# Side-chain substitutions in a minibinder against a Flavobacteriaceae adhesin head protein

The target was an auto-transporter adhesin head GIN domain-containing protein from Flavobacteriaceae, possibly a single domain of it.

Target sequence: MKQIYVFLTAALMACTMHAQEDYTDLVQIGDNITIGEPTGSSYQHIDVPRKNFIIKRGGIANISSLNNLTVTVTDINYGENPKITFKRSNNQKFFRVYKTMTASLNGAIASGELRLPKMEGKGSIVR

Starting binder: SDRTYVEIRYEDGVEGEVLLSKKGKVALRLFFRGFVLSKLYRKSELLSESVREELFRELLRIAREKGISEEVVEDFMELILKVVNQ

Folding the sequences together gives this model.
């Protein structure tokens, strides 16, 4: 009896430690997510194209333009390192050239580079 | 849908968000001047008083370090409980 409860407790603890790094079930295709601030001097978990590649394609290399953008999740690649693909929610291109961008899902969510998805009918509370 | 999301903005510049997933995960975040606290729990864990007490102590320690008021931490804990207990 006691050994069963100890085993279940240990298994639950192991699952929760592993699940703390896994945000895949908090996000689904069609979700709206706000891009937040970069973790450091640059985004670490969002795959931002290099500025010279943006310019070569005729784009505008303003990386700070990502902050506070609303994006829509278009695909989730489940695997060892889950990746999400997203578009601008207004259907405009990133940097005038890219229809979509990608991010490492777990790192981007955990770092705040992507905010948590928002559901319709949720309001902000100011205090 | 079956997910619950709550966002709160405090006048001192702290922002919080809590999301309860369909599968019973609770993601919680505090933002303050570039700092991000990020925690992920199962809902069932947060139903335990001892787990909530440990979370509260950790939030208080971080709040003191970052200059976030204790009243904000207390309010954020109440928000988490409200989401979990719905």
């Amino acid at each position: 009896m006691k050994q069963i409860y100890v085993f279940l407790t240990a298994a639950l603890m192991a699952c929760t430690m592993h699940a703390q790094e896994d945000y895949t079930d908090l996000v689904q295709i069609g979700d709206n997510i706000t891009i937040g601030e970069p973790t450091g001097s640059s985004y670490q978990h969002i795959d931002v194209p290099r500025k010279n590649f943006i310019i070569k394609r005729g784009g505008i290399a303003n990386i700070s333009s990502l902050n506070n953008l609303t994006v829509t999740v278009t695909d989730i690649n489940y695997g060892e390192n889950p990746k999400i693909t997203f578009k601008r929610s207004n259907n405009q291109k990133f940097f005038r050239v890219y229809k979509t961008m990608t991010a490492s899902l777990n790192g981007a969510i955990a770092s705040g580079e992507l905010r948590l998805p928002k559901m319709e009918g949720k309001g902000s509370i100011v205090r | 849908s079956d997910r619950t999301y709550v966002e709160i903005r405090y006048e001192d510049g702290v922002e919080g968000e809590v999301l309860l997933s369909k599968k019973g995960k609770v993601a919680l975040r505090l933002f303050f001047r570039g700092f991000v606290l990020s925690k992920l729990y199962r809902k069932s864990e947060l139903l335990s008083e001892s787990v909530r007490e440990e979370l509260f102590r950790e939030l208080l320690r971080i709040a003191r370090e970052k200059g976030i008021s204790e009243e904000v931490v207390e309010d954020f804990m109440e928000l988490i409980l409200k989401v979990v207990n719905q």

All structures and binding effects here were computed predictions, not measurements.

## 1. p.Glu7His

With p.Glu7His applied, predicted binding fell sharply. Binder Glu7, in the first strand, had formed salt bridges with target Arg115 and Lys118 and paired backbones with Ile125. The mutant could not be docked reliably, probably because histidine lacks the negative charge those basic residues attract. The starting binder remained the reference.

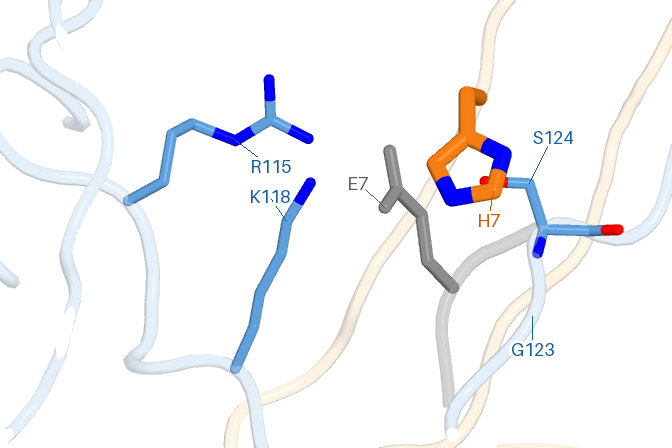
p.Glu7His on the earlier pose near target Arg115 and Lys118, with the old side chain gray, the new orange and target residues blue. Here and below, any dashes link polar atoms that lie close in one sampled model; some don't hold up in repeat predictions, and the text doesn't count them.

## 2. p.Val6Gly

The p.Val6Gly form was predicted to grip the target more tightly, and became the reference. In the first strand, binder Val6 had only grazed target Ile125, and glycine merely brushed Gly123. Binder Ser21 gained packing on target Asp25, and Ala27 on Leu26, while contacts with target Leu116 and Arg127 thinned. These trades did not clearly explain the gain.

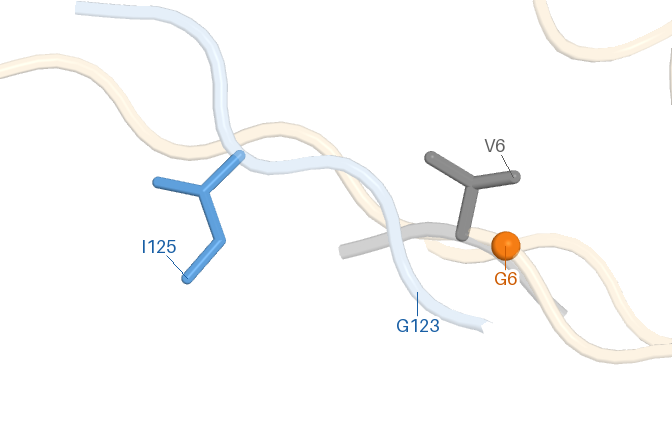
p.Val6Gly beside target Gly123 and Ile125.

## 3. p.Arg3Asn

Engineered into the reference, p.Arg3Asn greatly loosened modelled binding. From the binder's N-terminal loop, Arg3 had hydrogen-bonded to the backbone of target Leu26, lain against Gln28 and Met119, and formed a salt bridge with Asp31. Short, neutral asparagine presumably could not do all this, and no dependable complex emerged.

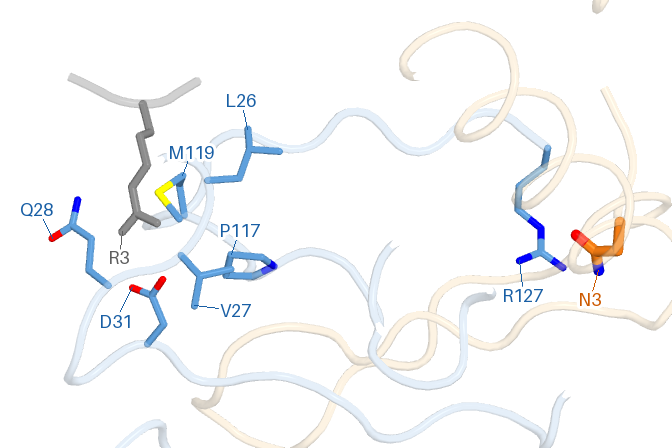
p.Arg3Asn on the earlier pose near target Leu26, Gln28, Asp31 and Met119.

## 4. p.Arg3Tyr, p.Tyr10Val, p.Leu40Ile

Together, p.Arg3Tyr, p.Tyr10Val and p.Leu40Ile hurt predicted binding badly, leaving the binder's placement uncertain. Tyrosine could not replace Arg3's charge at target Asp31. Binder Tyr10 (first strand) had rested on target Arg127, and Leu40 (fourth strand) on Tyr23. Losing Arg3 may have sufficed, given mutant 3, but the effects were not separated.

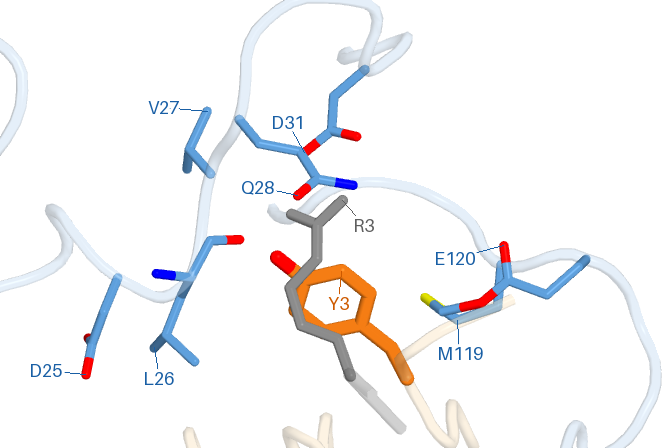
p.Arg3Tyr near target Leu26, Gln28, Asp31 and Met119.

## 5. p.Tyr5Asn, p.Glu17Ser, p.Ala27Leu

With p.Tyr5Asn, p.Glu17Ser and p.Ala27Leu applied, binding was presumably much reduced. Binder Tyr5 had packed against target Lys118 and Met119, Glu17 had hydrogen-bonded to the Leu116 backbone, and Ala27 had sat against Leu26 and Leu116. Shrinking the first two side chains could have removed contact, and enlarging the third could have caused crowding. No trustworthy pose was available to check.

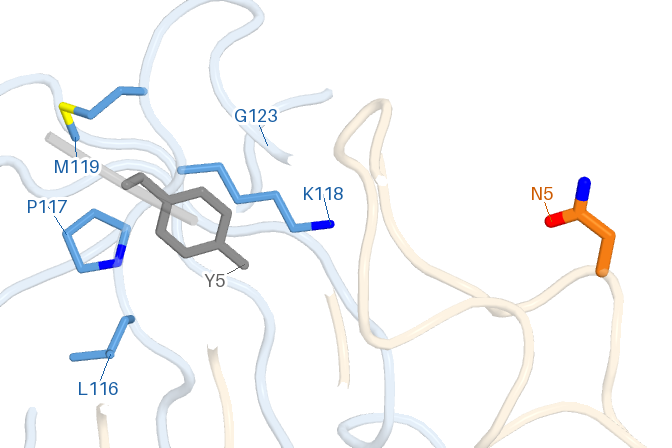
p.Tyr5Asn on the earlier pose beside target Leu116 through Met119.

## 6. p.Arg9Gln

The p.Arg9Gln form was expected to grip far less tightly. Binder Arg9, in the first strand, made only glancing contact with target Val126 and Arg127 in the reference, yet the glutamine mutant had no reliable docking position. The contacts did not account for so large a loss.

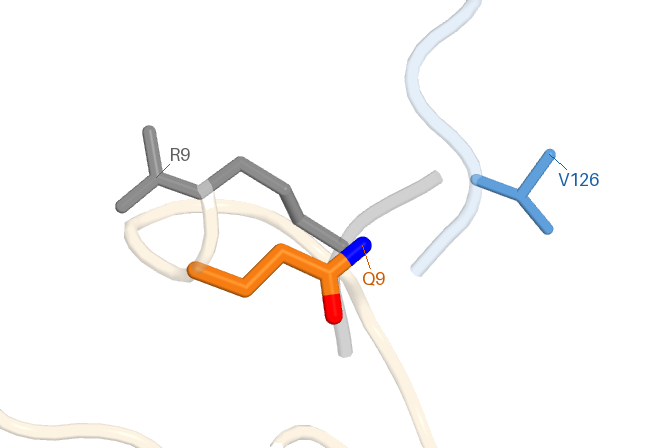
p.Arg9Gln on the earlier pose near target Val126.

## 7. p.Tyr5Leu, p.Phe31Arg, p.Leu40Ile

Engineered into the reference, p.Tyr5Leu, p.Phe31Arg and p.Leu40Ile severely loosened predicted binding, with no credible complex. Binder Phe31, in the third strand, had covered target Gly112 and Arg115, so arginine there risked charge repulsion. Binder position 5 also lost its ring beside target Lys118 and Met119, and position 40 changed shape beside Tyr23. Any of these could have contributed.

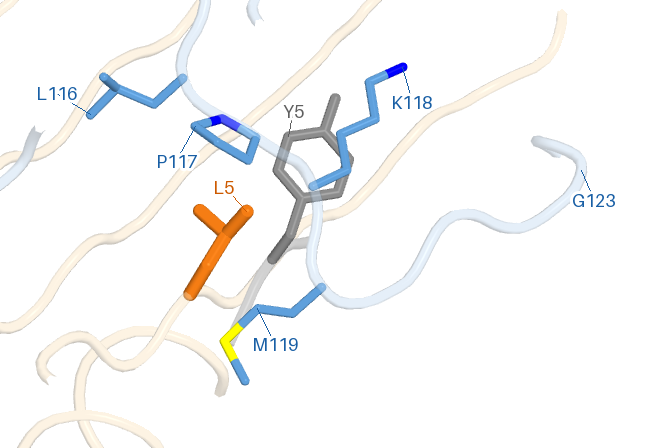
p.Tyr5Leu beside target Leu116 through Met119.

## 8. p.Glu11Leu, p.Arg29Gln, p.Tyr41Lys

The combination of p.Glu11Leu, p.Arg29Gln and p.Tyr41Lys hurt modelled binding greatly. Binder Arg29, in the third strand, had hydrogen-bonded to the backbones of target Ile109 and Leu114 and packed on Ile109 and Leu116. Binder Glu11 had scarcely reached target Arg127, and Tyr41 had no lasting contact. The mutant's pose was unresolved, and no single substitution could be blamed.

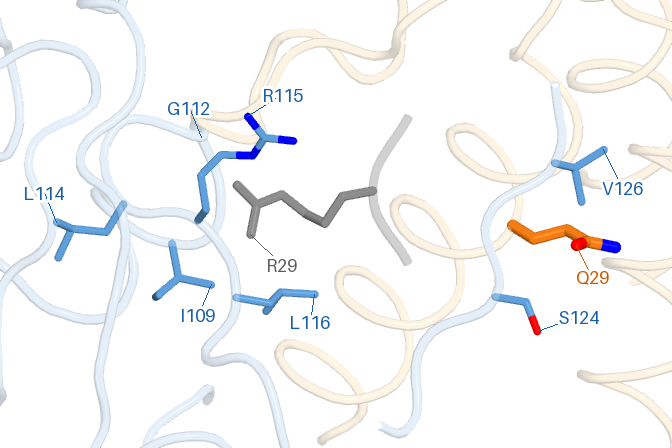
p.Arg29Gln on the earlier pose near target Ile109, Leu114 and Leu116.

## 9. p.Leu40Pro

With p.Leu40Pro applied, predicted binding was greatly reduced. Binder Leu40 had rested on target Tyr23, whereas proline met Glu21 in a shifted pose. Binder Lys25 lost its salt bridges to target Asp22 and Asp25, despite new contacts from binder Arg3 and Phe35. Proline lacks a backbone NH and suits strands poorly, so it may have distorted this edge.

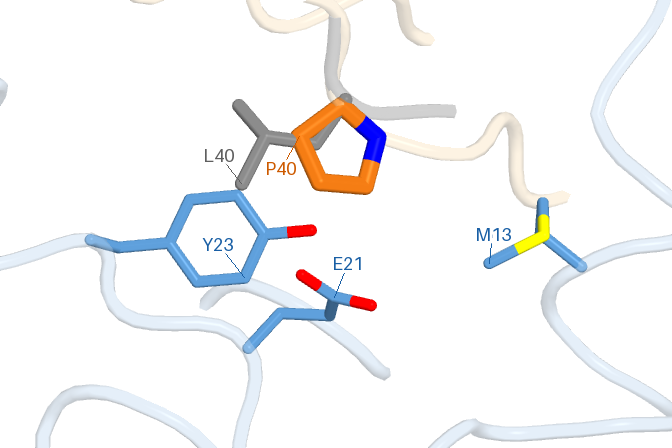
p.Leu40Pro near target Glu21 and Tyr23, with the old binder laid onto the new pose.

## 10. p.Thr4Ile, p.Arg29Val, p.Asp75Glu

The form carrying p.Thr4Ile, p.Arg29Val and p.Asp75Glu was predicted to grip more tightly, and became the reference. Binder Val29 gave up arginine's hydrogen bonds but kept nonpolar contact with target Leu116. In the binder's third helix, the longer Glu75 formed a salt bridge with target Arg127, where aspartate had made no stable contact. Binder position 4 touched the target only lightly, before and after.

Binder Tyr5 also gained backbone hydrogen bonds with target Gly123 and Ile125, and Glu7 packed on Val126, though a few other contacts lapsed. Better strand pairing may have driven the gain, but no substitution could be credited alone. Arg29 was evidently dispensable in this combination.

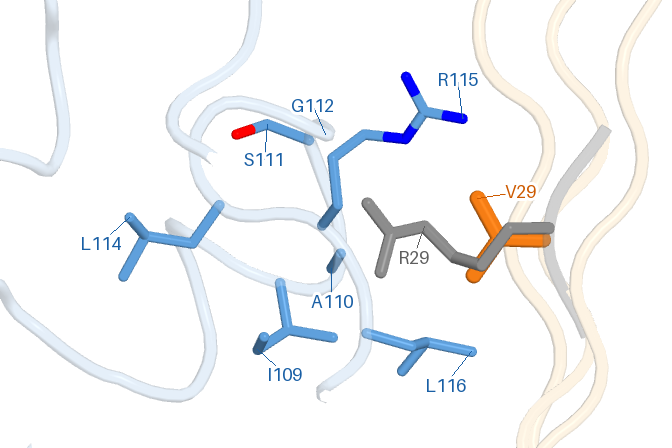
p.Arg29Val near target Ile109, Leu114 and Leu116.

## 11. p.Arg3Val, p.Ile8Glu, p.Ala27Lys

Introduced together, p.Arg3Val, p.Ile8Glu and p.Ala27Lys drastically loosened predicted binding, and no convincing pose remained. The binder again lost the arginine that paired with target Asp31. Ile8, which had packed on target Arg127, became charged, as did Ala27, which had nestled against target Tyr23, Leu26 and Leu116. A long lysine probably suited that greasy patch poorly, though it was not tested alone.

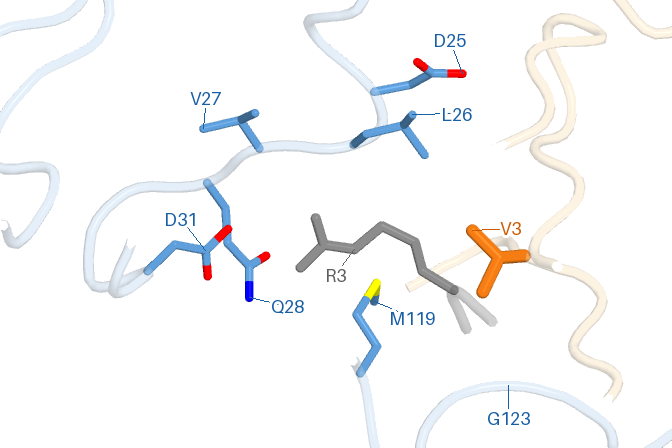
p.Arg3Val near target Leu26, Gln28, Asp31 and Met119.

## 12. p.Leu19Phe

The p.Leu19Phe change hurt predicted binding substantially. In the second strand, binder Leu19 had fitted against target Leu26, Leu116 and Pro117. Phenylalanine kept both leucines but lost Pro117. Binder Glu17 lost its hydrogen bond to the target Leu116 backbone, and Tyr5 its packing on Met119, with small gains elsewhere. The bulkier ring seemed to disturb a close fit.

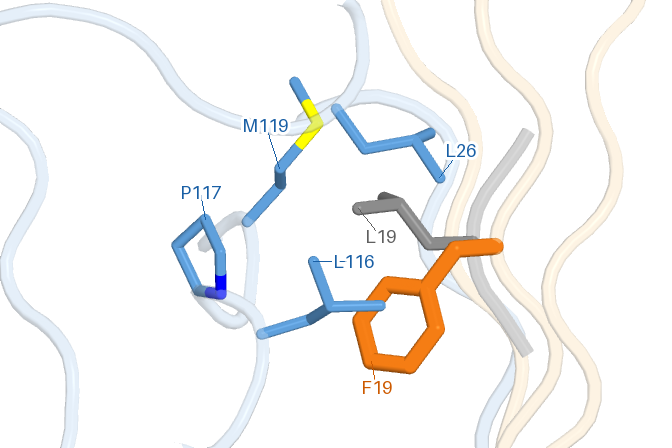
p.Leu19Phe among target Leu26, Leu116, Pro117 and Met119.

## 13. p.Leu40Arg

With p.Leu40Arg applied, binding was presumably much weaker. Binder Leu40 had packed on target Glu21 and Tyr23, while arginine kept only Tyr23 and gained no salt bridge despite the nearby acids. Binder Ser38 lost its hydrogen bond to the target Ala110 backbone, and Leu19 its contact with Leu116. As with proline, replacing this leucine appeared to unsettle contacts farther away.

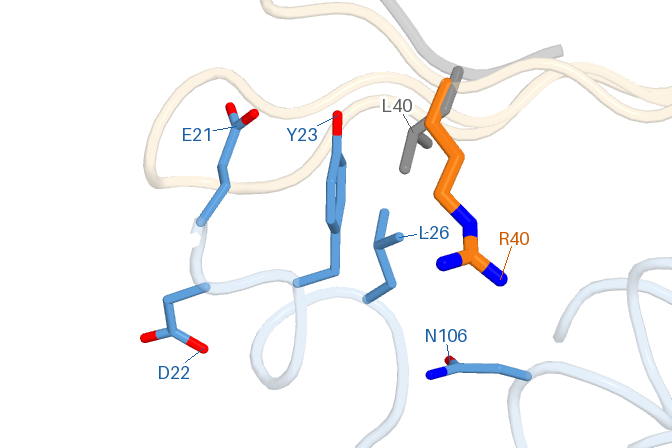
p.Leu40Arg near target Glu21, Asp22 and Tyr23.

## 14. p.Glu7Met, p.Glu15Gln, p.Glu17Met

The form with p.Glu7Met, p.Glu15Gln and p.Glu17Met was predicted to grip far less tightly and could not be placed with confidence. Binder Glu7 had formed a salt bridge with target Lys118, while second-strand Glu15 and Glu17 had paired with Arg115. Neutralizing all three probably removed the attraction to this basic loop, consistent with mutant 1.

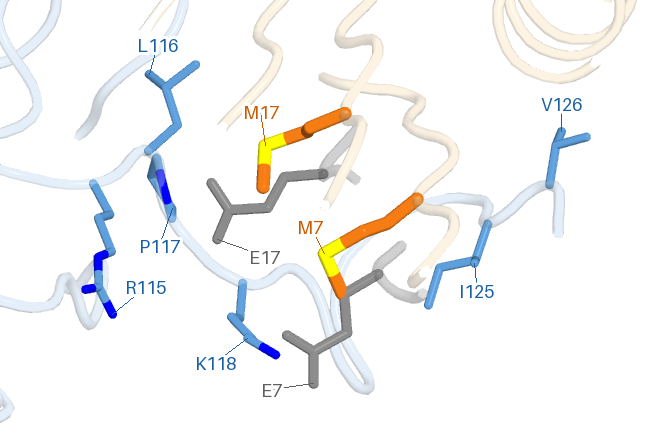
p.Glu7Met and p.Glu17Met near target Arg115, Leu116 and Lys118.

## 15. p.Lys23Thr, p.Phe31Tyr, p.Leu79Arg

Engineered into the reference, p.Lys23Thr, p.Phe31Tyr and p.Leu79Arg roughly preserved predicted binding. Binder loop residue Thr23 hydrogen-bonded to target Asp25, which lysine had only skimmed. Tyr31 kept target Arg115 but lost Gly112, and helical Arg79 packed on Val126 where leucine had grazed Ile125. Losses along the binder's first strand may have offset the gains. The reference stayed unchanged.

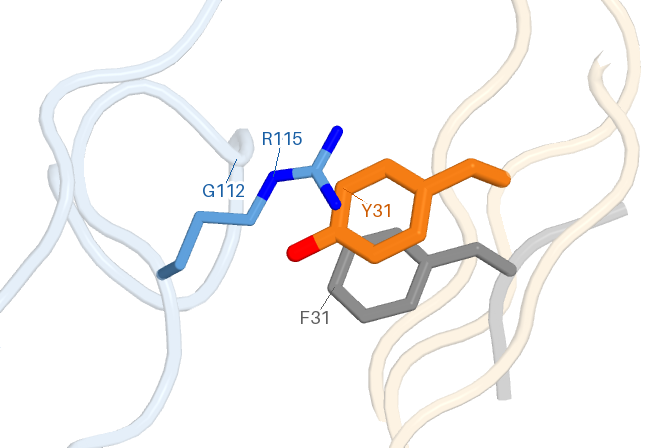
p.Phe31Tyr beside target Gly112 and Arg115.

## 16. p.Leu37Tyr

The p.Leu37Tyr change helped predicted binding and was kept. Neither side chain at this fourth-strand position made sustained contact with the target, but binder Leu40 gained a backbone hydrogen bond to target Glu21. The benefit was probably indirect, perhaps through how the strand sat.

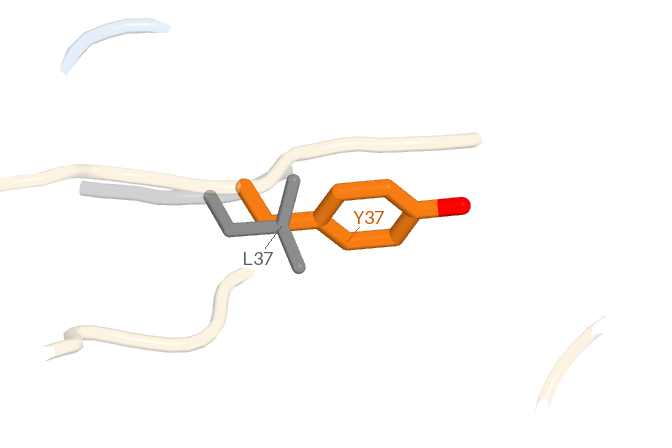
p.Leu37Tyr, with no target residue close enough to be drawn.

## The final design

Mutant 16 was the best overall, with far better predicted binding than the start and a confidently modelled interface. It carried p.Thr4Ile, p.Val6Gly, p.Arg29Val, p.Leu37Tyr and p.Asp75Glu.

Final binder: SDRIYGEIRYEDGVEGEVLLSKKGKVALVLFFRGFVYSKLYRKSELLSESVREELFRELLRIAREKGISEEVVEEFMELILKVVNQ

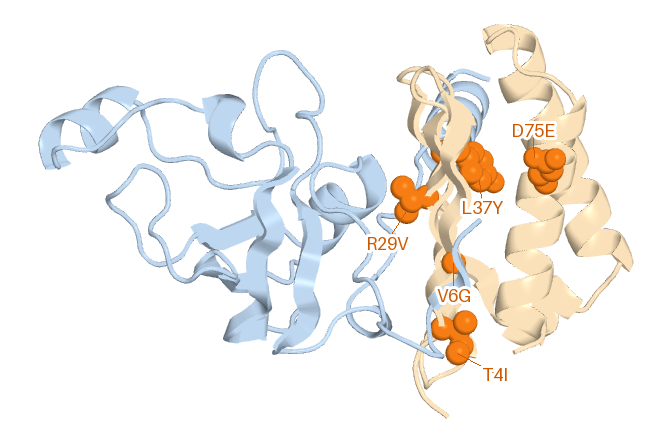
The final complex, target pale blue and binder pale orange, with side chains that differ from the start as orange spheres.

## What the predictions favored against this target

The predictions favored a binder strand pairing with target Gly123, Ile125 and Arg127 through the backbones of Tyr5 and Glu7. Around it, they favored complementary charges: binder Arg3 for target Asp31, Glu7 for Lys118, Glu15 and Glu17 for Arg115, and Lys25 for Asp25.

The nonpolar patch at target Leu26, Leu116 and Pro117 was best met by modestly sized binder side chains: Leu19, Ala27 and Val29. Binder Leu40 suited target Tyr23, and rings at binder positions 5 and 31 lay along the target's basic loop, although positions 5, 27, 29 and 31 were only ever changed in combinations.

Substitutions to avoid, by these predictions, were those removing the charge of binder Arg3 or Glu7, phenylalanine at 19, proline or arginine at 40 and, for unclear reasons, glutamine at 9. Both single substitutions that improved predicted binding, at binder positions 6 and 37, lay where there was little or no direct contact, so the models favored keeping the anchors and varying their neighbors.